The target was a MalT-like TPR region domain-containing protein from an unclassified Paenibacillus, possibly just one domain of it.

Target sequence: MLPEPKMEWEIASWIASCHANAHMDQEQYGLAKPWAEISLHTRSTGRNTSPLIDLGIICMRLEQHDEAYSYLHQAYELGQERAFQGNPKDVLSYYKEERAKRK

Starting minibinder sequence: SLEDFSKEEREAIKFFAKPLSKALKEFVERAKKGLSVDDIEVEVPEGDGGVRRATLKEYLVEVDEYYIKNFGEERAIELSIMMILEAPNQ

Folding the sequences together gives this model.
Amino acid sequence: MLPEPKMEWEIASWIASCHANAHMDQEQYGLAKPWAEISLHTRSTGRNTSPLIDLGIICMRLEQHDEAYSYLHQAYELGQERAFQGNPKDVLSYYKEERAKRK
Amino acid sequence: SLEDFSKEEREAIKFFAKPLSKALKEFVERAKKGLSVDDIEVEVPEGDGGVRRATLKEYLVEVDEYYIKNFGEERAIELSIMMILEAPNQ
């Protein structure tokens, strides 16, 4: 059980995101996924969309489309298209295509 | 807790946690001020008694690779988490 101080959770979240990103850079998406999940669950604020985008990309690359859509949709509701800035254009396009299929 | 780890695992956790203590304190101070943490460095001991510098991110990735190689992918996650928790005690 992690202690209560918010700062320890922020350190854990940042470190987990570092590991997730390193594995994503090596296209090792199976290794990246558990780290991105840790980063998401230890966020100091629910408004931080970065772990949601990371998990969405990871799940997209692993062909886990329902899960990918769920994470990307959560990011979109929080930050709209701005949440997708800094990522390949195919991620936002993928999200919009999946959203259209599910209407 | 450390009770869930073998002697070899505990030795690795403590060995790699030792260089992290100062860097994680710096992380906390910068995070409180909303400052960037990307260029925080760790002084990594070399086998010859010398020290090299790496960014905190580079160090964490190197240690994770060691854990994966020696203990396996799933165990490496547990070791990395325990290492971070142990660093303030070093």

All structures and binding effects described here were computed, and none was measured.

The first candidate combined Leu56Met in the binder's second helix with Ile84Leu in its third. Leu56 had rested against the target's Trp14, and Ile84 against its Ile15. With both swaps in place, predicted binding stayed about level, and the starting design was retained. Each new side chain kept its predecessor's partner, suggesting that these spots accepted similarly sized hydrophobic residues.

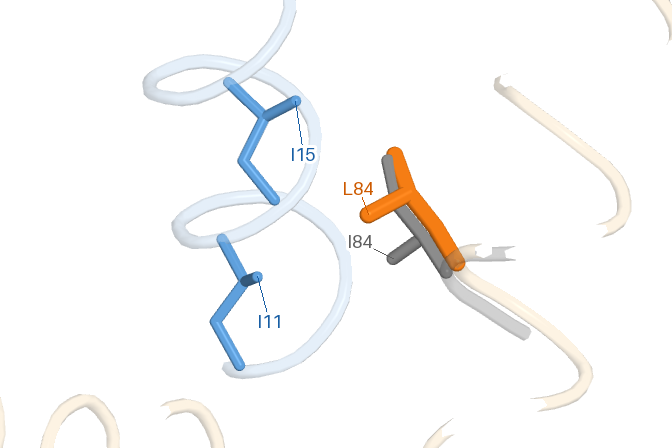
Ile84Leu beside the target's Ile11 and Ile15, with the old side chain in gray, the new one in orange and target residues in blue. Each close-up shows one of several predicted models, with close polar atoms joined by dashes; some don't hold up in repeat predictions, and the text doesn't count them.

Leu24Arg changed a residue in the binder's first helix that had only grazed the target's Ile11 and Ile15. The binder bearing it far outperformed the starting design in the predictions and became the best design so far. Arg24 formed a salt bridge with the target's Glu8 and lay against Ile11, while a few contacts elsewhere rearranged. Arginine probably suited the spot because its long stem could cover a hydrophobic residue while its charged tip reached an acid.

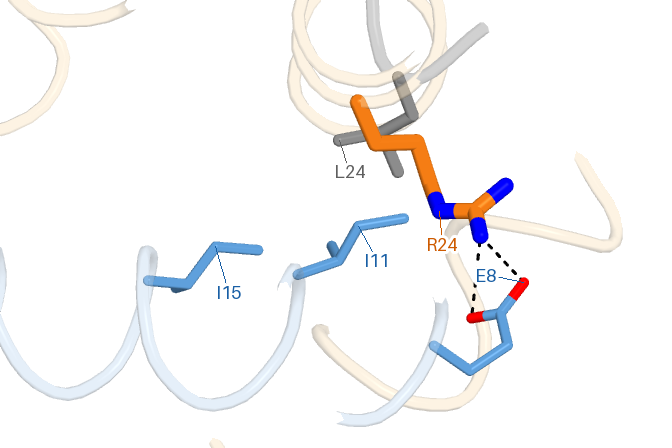
Leu24Arg with the target's Glu8, Ile11 and Ile15.

Leu56Tyr placed an aromatic ring where the binder's leucine now touched the target's Trp14 and Cys18. This candidate was rated a probably much weaker binder than the best design so far and was dropped. It could not be placed on the target reliably, so there were no new contacts to read. The rigid ring may have been too bulky for the space.

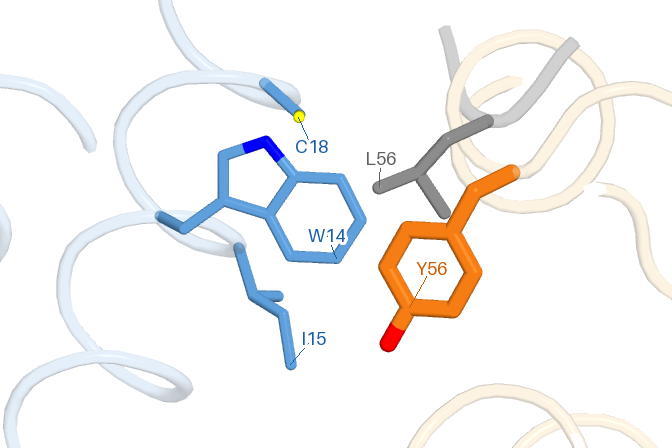
Leu56Tyr with the target's Trp14, Ile15 and Cys18.

Phe27Glu, in the binder's first helix, replaced a ring that lay against the target's Met7, Glu10, Ile11 and Trp14. The swap was predicted to destabilize the complex greatly and was not kept. Glu27 held on to Trp14 alone, and the binder also lost Arg24's salt bridge and Val28's contact with Met7. The likely cost was stripping cover from a largely hydrophobic patch while bringing a negative charge toward Glu10.

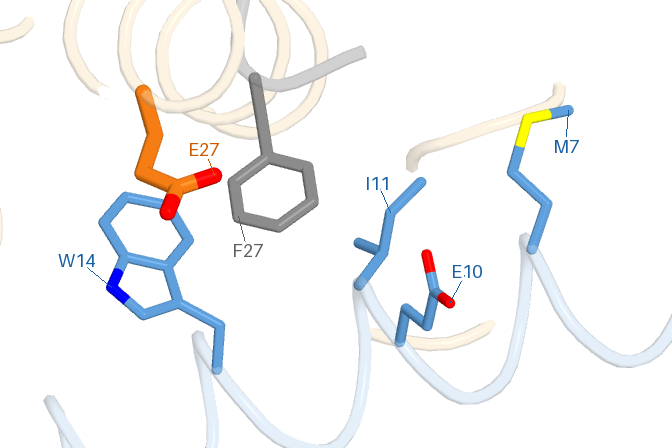
Phe27Glu with the target's Met7, Glu10, Ile11 and Trp14.

The next candidate paired Glu26Ala in the binder's first helix with Leu60Ala in its second. Glu26 had no lasting partner on the target, whereas Leu60 touched the target's Ile15, Cys18 and His19. Under these swaps, predicted binding was far worse, and Arg24 remained the only change carried forward. Ala26 stayed clear of the target, Ala60 reached only His19, and the binder's Ile40 and Leu56 lost Trp14 and Cys18, respectively. Thinner packing in this setting may have mattered, but so may the loss of Glu26, and the pair did not separate the two.

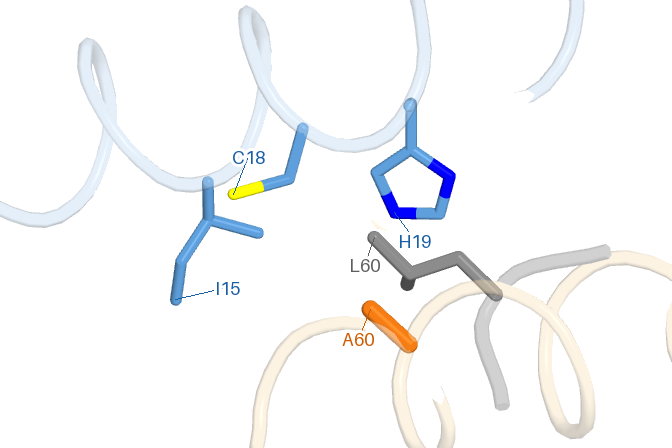
Leu60Ala with the target's Ile15, Cys18 and His19.

Ala31Lys in the binder's first helix came with Ile77Phe in its third. Ala31 had touched the target's Met7, and Ile77 its Pro34. This variant's computed affinity was higher than that of the best design so far, and both swaps were adopted. Lys31 kept Met7 and added a salt bridge to the target's Glu10, while Phe77 spread across Pro34, Trp35 and Ile38. Charge pairing and broader hydrophobic cover could each have helped, apparently outweighing a few contacts lost elsewhere, but neither swap was tested alone.

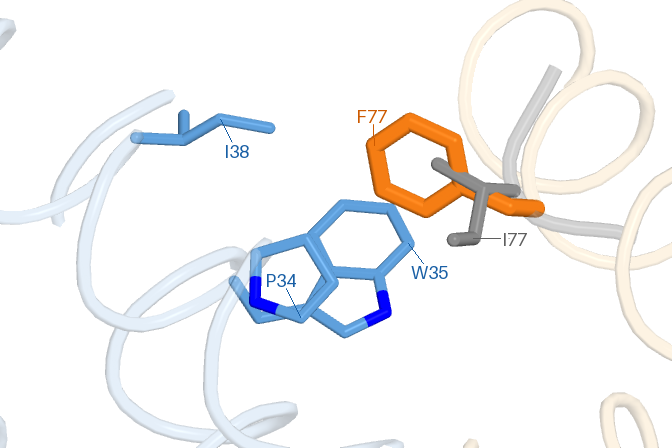
Ile77Phe with the target's Pro34, Trp35 and Ile38.

Lys57Leu, in the binder's second helix, was tried with Ile84Leu. Lys57 had run along the target's Cys18, Asn21 and Ala22 and formed a salt bridge with Asp25, while Ile84 touched the target's Ile15 and Trp35. With the pair in place, predicted binding fell sharply, and both were discarded. The leucines preserved the packing of the old side chains, but the bridge to Asp25 was gone. Since Ile84Leu had been part of a neutral pair earlier, the missing charge was the likelier cause.

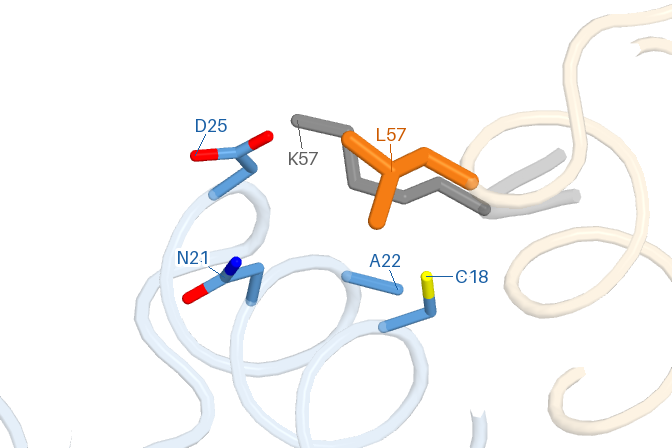
Lys57Leu with the target's Cys18, Asn21, Ala22 and Asp25.

Lys31Glu and Glu73Asp came next. The binder's Lys31 had touched the target's Met7 and paired with Glu10, and Glu73, in the binder's third helix, had leaned on the target's Leu31. The binder bearing these swaps underperformed the best design so far in the predictions and was set aside. Glu31 put a like charge near Glu10, and the shorter Asp73 no longer held Leu31. Repulsion and lost reach were both plausible causes.

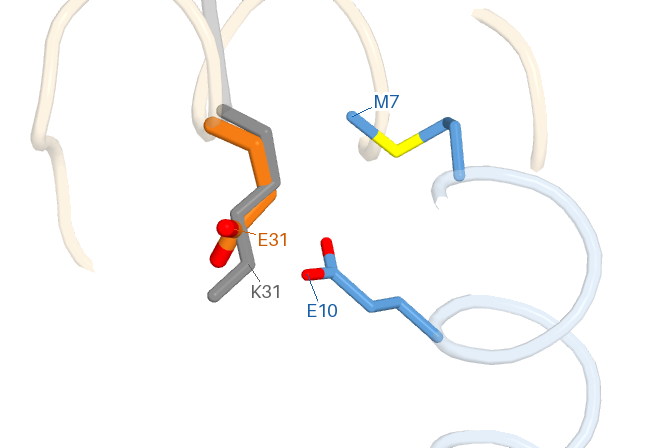
Lys31Glu with the target's Met7 and Glu10.

Leu56Met and Leu60Ala were then combined in the binder's second helix. Leu56 had touched the target's Trp14, Ile15 and Cys18, and Leu60 its Cys18 and His19. The candidate was rated a probably stronger binder and became the best design so far. Met56 kept Trp14 and Cys18, Ala60 kept His19, and the binder's Ile68 gained the target's Leu31. The contacts did not readily explain the gain, though less bulk may have let the helix settle differently. Ala60 had appeared in a much poorer candidate earlier, so its effect seemed to depend on the accompanying changes.

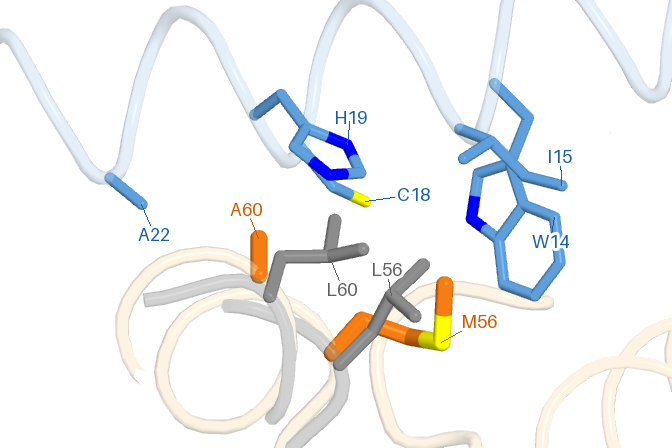
Leu56Met and Leu60Ala with the target's Trp14, Ile15, Cys18, His19 and Ala22.

Ile40Tyr, in a binder loop, was paired with Asp64Met in the second helix. Ile40 had touched the target's Trp14, and Asp64 had lain against its His23 and hydrogen-bonded to it. The swaps were predicted to destabilize the complex and were not kept. Tyr40 only brushed Trp14, and Met64 stayed against His23 without the hydrogen bond. Either loss could have been responsible, and new contacts with Trp14 from the binder's Ala23 and Val37 apparently did not compensate.

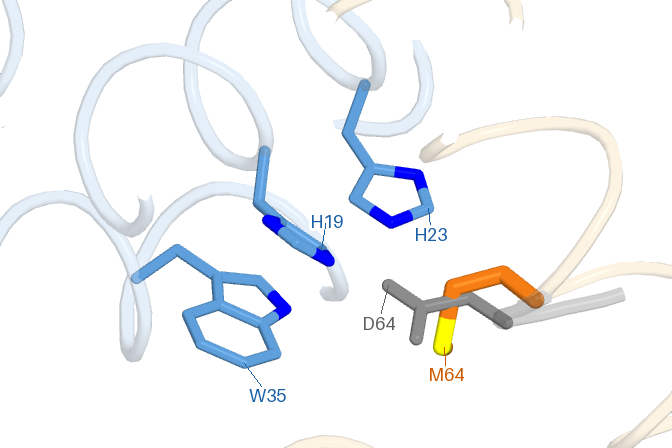
Asp64Met with the target's His19, His23 and Trp35.

Glu43Asp shortened an acidic side chain on a binder strand that had no regular contact with the target. Under this swap, predicted binding was essentially unaffected, and the best design so far stood. Asp43 also stayed off the interface, as might be expected of a conservative change at that distance.

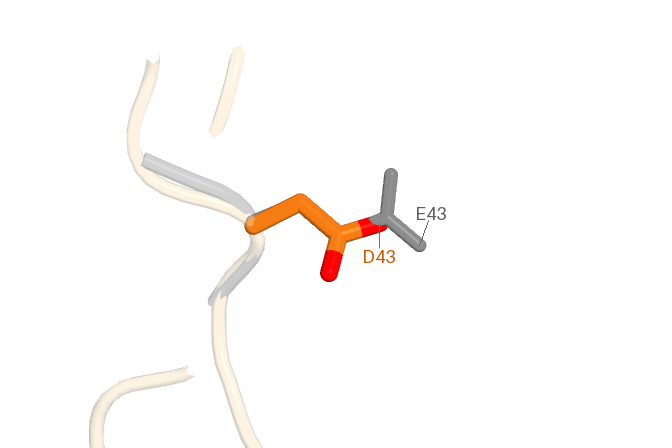
Glu43Asp, with no target residue near enough to be drawn.

Ala60Tyr and Phe77Ala enlarged one binder side chain and shrank another. Ala60 had touched the target's His19, and Phe77 had covered its Pro34, Trp35 and Ile38. The variant's computed affinity was far lower than that of the best design so far, and it was rejected. Tyr60 met the target's Ile15 instead of His19, Ala77 scarcely reached Trp35, and the binder's Phe27, Ile40 and Met56 each lost a partner. Crowding at position 60 and an uncovered patch at position 77 may both have contributed.

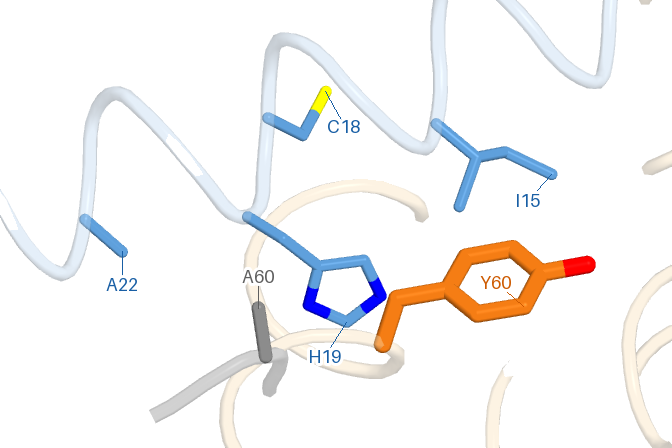
Ala60Tyr with the target's Ile15, Cys18, His19 and Ala22.

Val37Ile, in a binder loop, came with Met82Gly in the third helix. Val37 had skimmed the target's Trp14, and Met82 had no persistent contact with the target. With these swaps in place, predicted binding stayed about level, and neither was carried forward. Ile37 made fuller contact with Trp14, while Gly82 remained off the interface. Either the extra contact was worth little, or glycine, which tends to weaken helices, offset it.

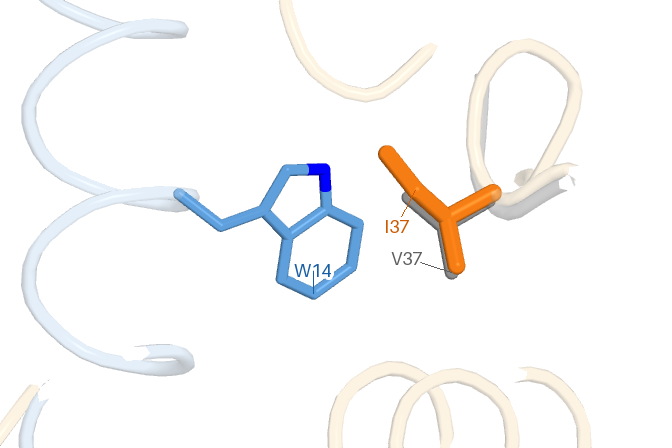
Val37Ile with the target's Trp14.

Ile68Val, in the binder's second helix, was combined with Phe77Ile. Ile68 had touched the target's Leu31, and Phe77 its Pro34, Trp35 and Ile38. The binder bearing both was predicted to underperform the best design so far and was dropped. Val68 fell short of Leu31, and Ile77 retained only Pro34. Both swaps withdrew hydrophobic surface from the same region of the target, which probably explained the decline, although their shares were unknown.

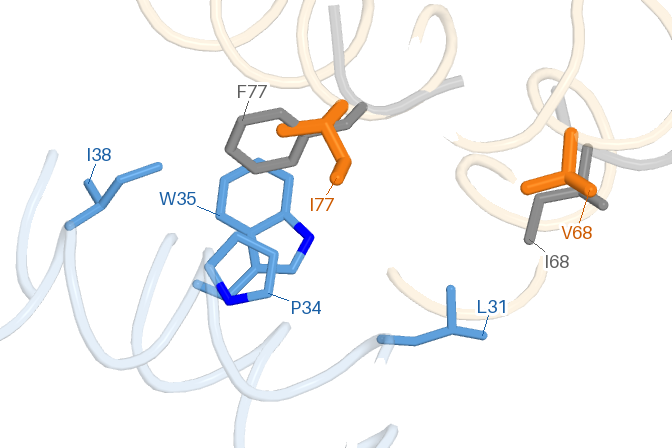
Phe77Ile and Ile68Val with the target's Leu31, Pro34, Trp35 and Ile38.

Val61Leu lengthened a side chain in the binder's second helix that sat against the target's Ala22 and Gln26. This candidate was rated a probably stronger binder and became the best design so far. Leu61 had the same partners, but elsewhere the binder's Val28 reached the target's Pro3, Lys31 renewed its bridge to Glu10, and Asp64 hydrogen-bonded to His19. Leucine may have filled the space more snugly, and it also favors helices more than valine does.

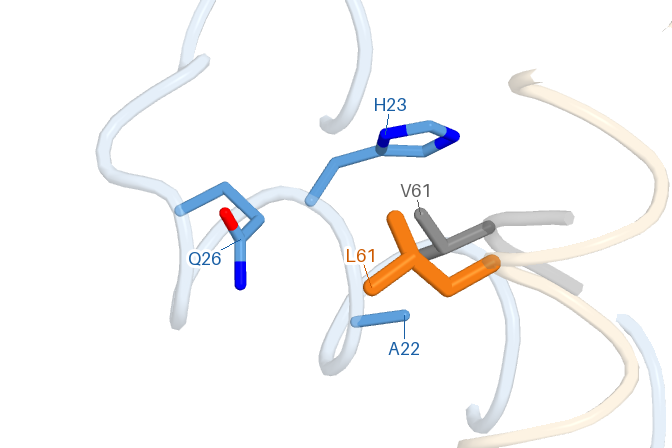
Val61Leu with the target's Ala22, His23 and Gln26.

Arg24Leu and Asp64Ser altered polar contacts on separate binder helices. Arg24 had bridged to the target's Glu8 and lain on Ile11, while Asp64 had hydrogen-bonded to the target's His19 and His23. The pair was predicted to destabilize the complex severely and was discarded. The binder shifted on the target, Leu24 found no stable partner, and Ser64 kept only the bond to His19. Losing both anchors at once probably loosened the binder's positioning.

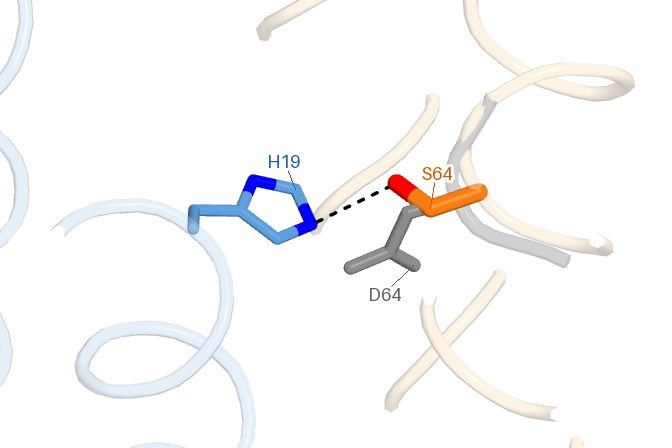
Asp64Ser with the target's His19, the old binder superimposed on the new pose.

Met56Leu restored the binder's original residue where methionine touched the target's Trp14 and Cys18. Under this swap, predicted binding was about the same, so Met56 stayed. Leu56 kept both partners and added the target's Ile15, while the binder's Val28 lost Pro3. The two side chains seemed interchangeable here, hinting that the earlier gain from Leu56Met with Leu60Ala owed more to the alanine, although that swap was never tested alone.

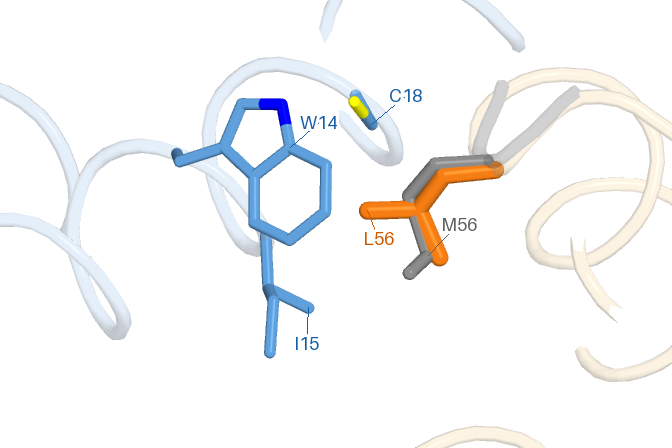
Met56Leu with the target's Trp14, Ile15 and Cys18.

Arg24Leu was also tried with Phe77Pro. The binder's Arg24 had engaged the target's Glu8 and Ile11, and Phe77 its Pro34, Trp35 and Ile38. This variant's computed affinity was lower than that of the best design so far, and it was not kept. Leu24 lay against the target's Ile11 and Ile15 but could form no salt bridge, and Pro77 hardly met Trp35. Both losses probably counted, and proline may also have strained the third helix.

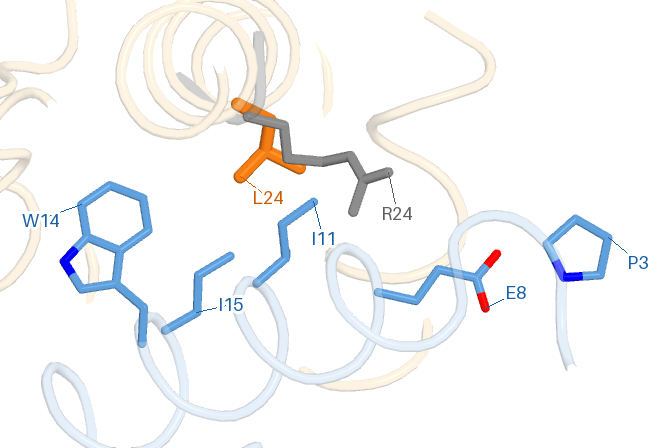
Arg24Leu with the target's Pro3, Glu8, Ile11, Trp14 and Ile15.

Met56Gln and Ile84Thr made two binder positions more polar. Met56 had touched the target's Trp14 and Cys18, and Ile84 its Ile15 and Trp35. With both in place, predicted binding stayed about level, and the best design so far was retained. Gln56 kept methionine's partners, Thr84 kept only Ile15, and the binder's Ala23 and Lys57 picked up Trp14 and Cys18, respectively. Shape may have mattered more than strict hydrophobicity at these positions.

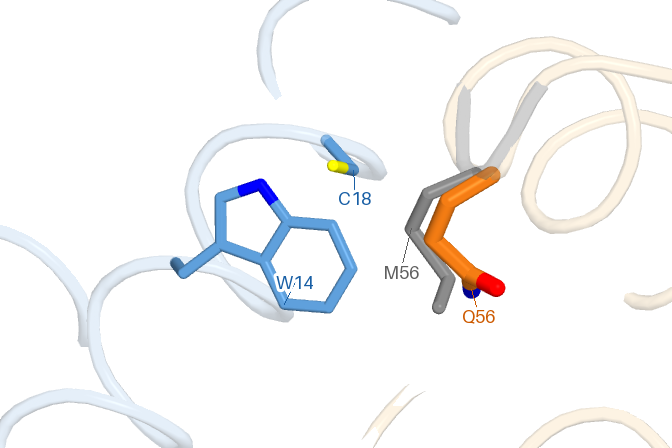
Met56Gln with the target's Trp14 and Cys18.

The best design overall carried Leu24Arg, Ala31Lys, Leu56Met, Leu60Ala, Val61Leu and Ile77Phe. It was predicted to bind far better than the starting design, with a confidently modelled interface.

Final sequence: SLEDFSKEEREAIKFFAKPLSKARKEFVERKKKGLSVDDIEVEVPEGDGGVRRATMKEYALEVDEYYIKNFGEERAFELSIMMILEAPNQ

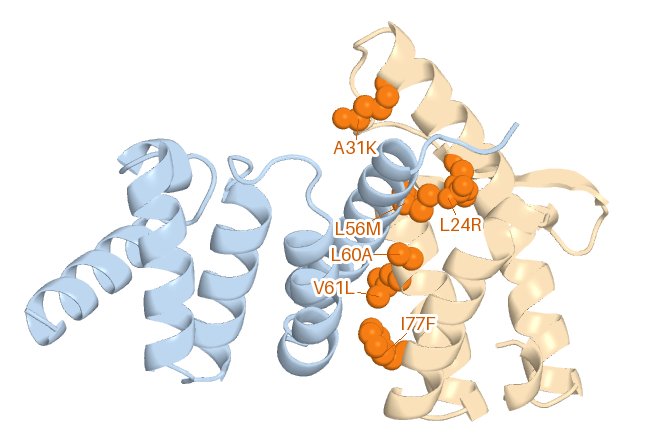
The whole final complex, with the target in pale blue, the binder in pale orange and the side chains that differ from the start as orange spheres.

Overall, the predictions favored hydrophobic cover of the target's helices, supported by well-placed charges. The clearest single-swap evidence supported the binder's Arg24 opposite the target's Glu8, Phe27 over its Met7, Ile11 and Trp14, and Leu61 against its Ala22 and Gln26. Paired swaps also pointed to the binder's Lys31 and Lys57 facing the target's Glu10 and Asp25, Asp64 hydrogen-bonding to its histidines, and Phe77 spanning its Pro34, Trp35 and Ile38. On similar evidence, the binder's Ile40 seemed worth keeping by the target's Trp14, as did Ile68 and Glu73 by its Leu31.

Binder position 56 accepted medium-sized leucine, methionine or glutamine, and position 84 tolerated leucine or threonine in otherwise neutral pairs. Alanine suited position 60 in the later designs, though not in every combination. The predictions disfavored tyrosine at 56 and glutamate at 27, along with candidates that put tyrosine at 60, an acid at 31 or a smaller residue at 77, or that gave up the polar contacts of 24, 57 or 64.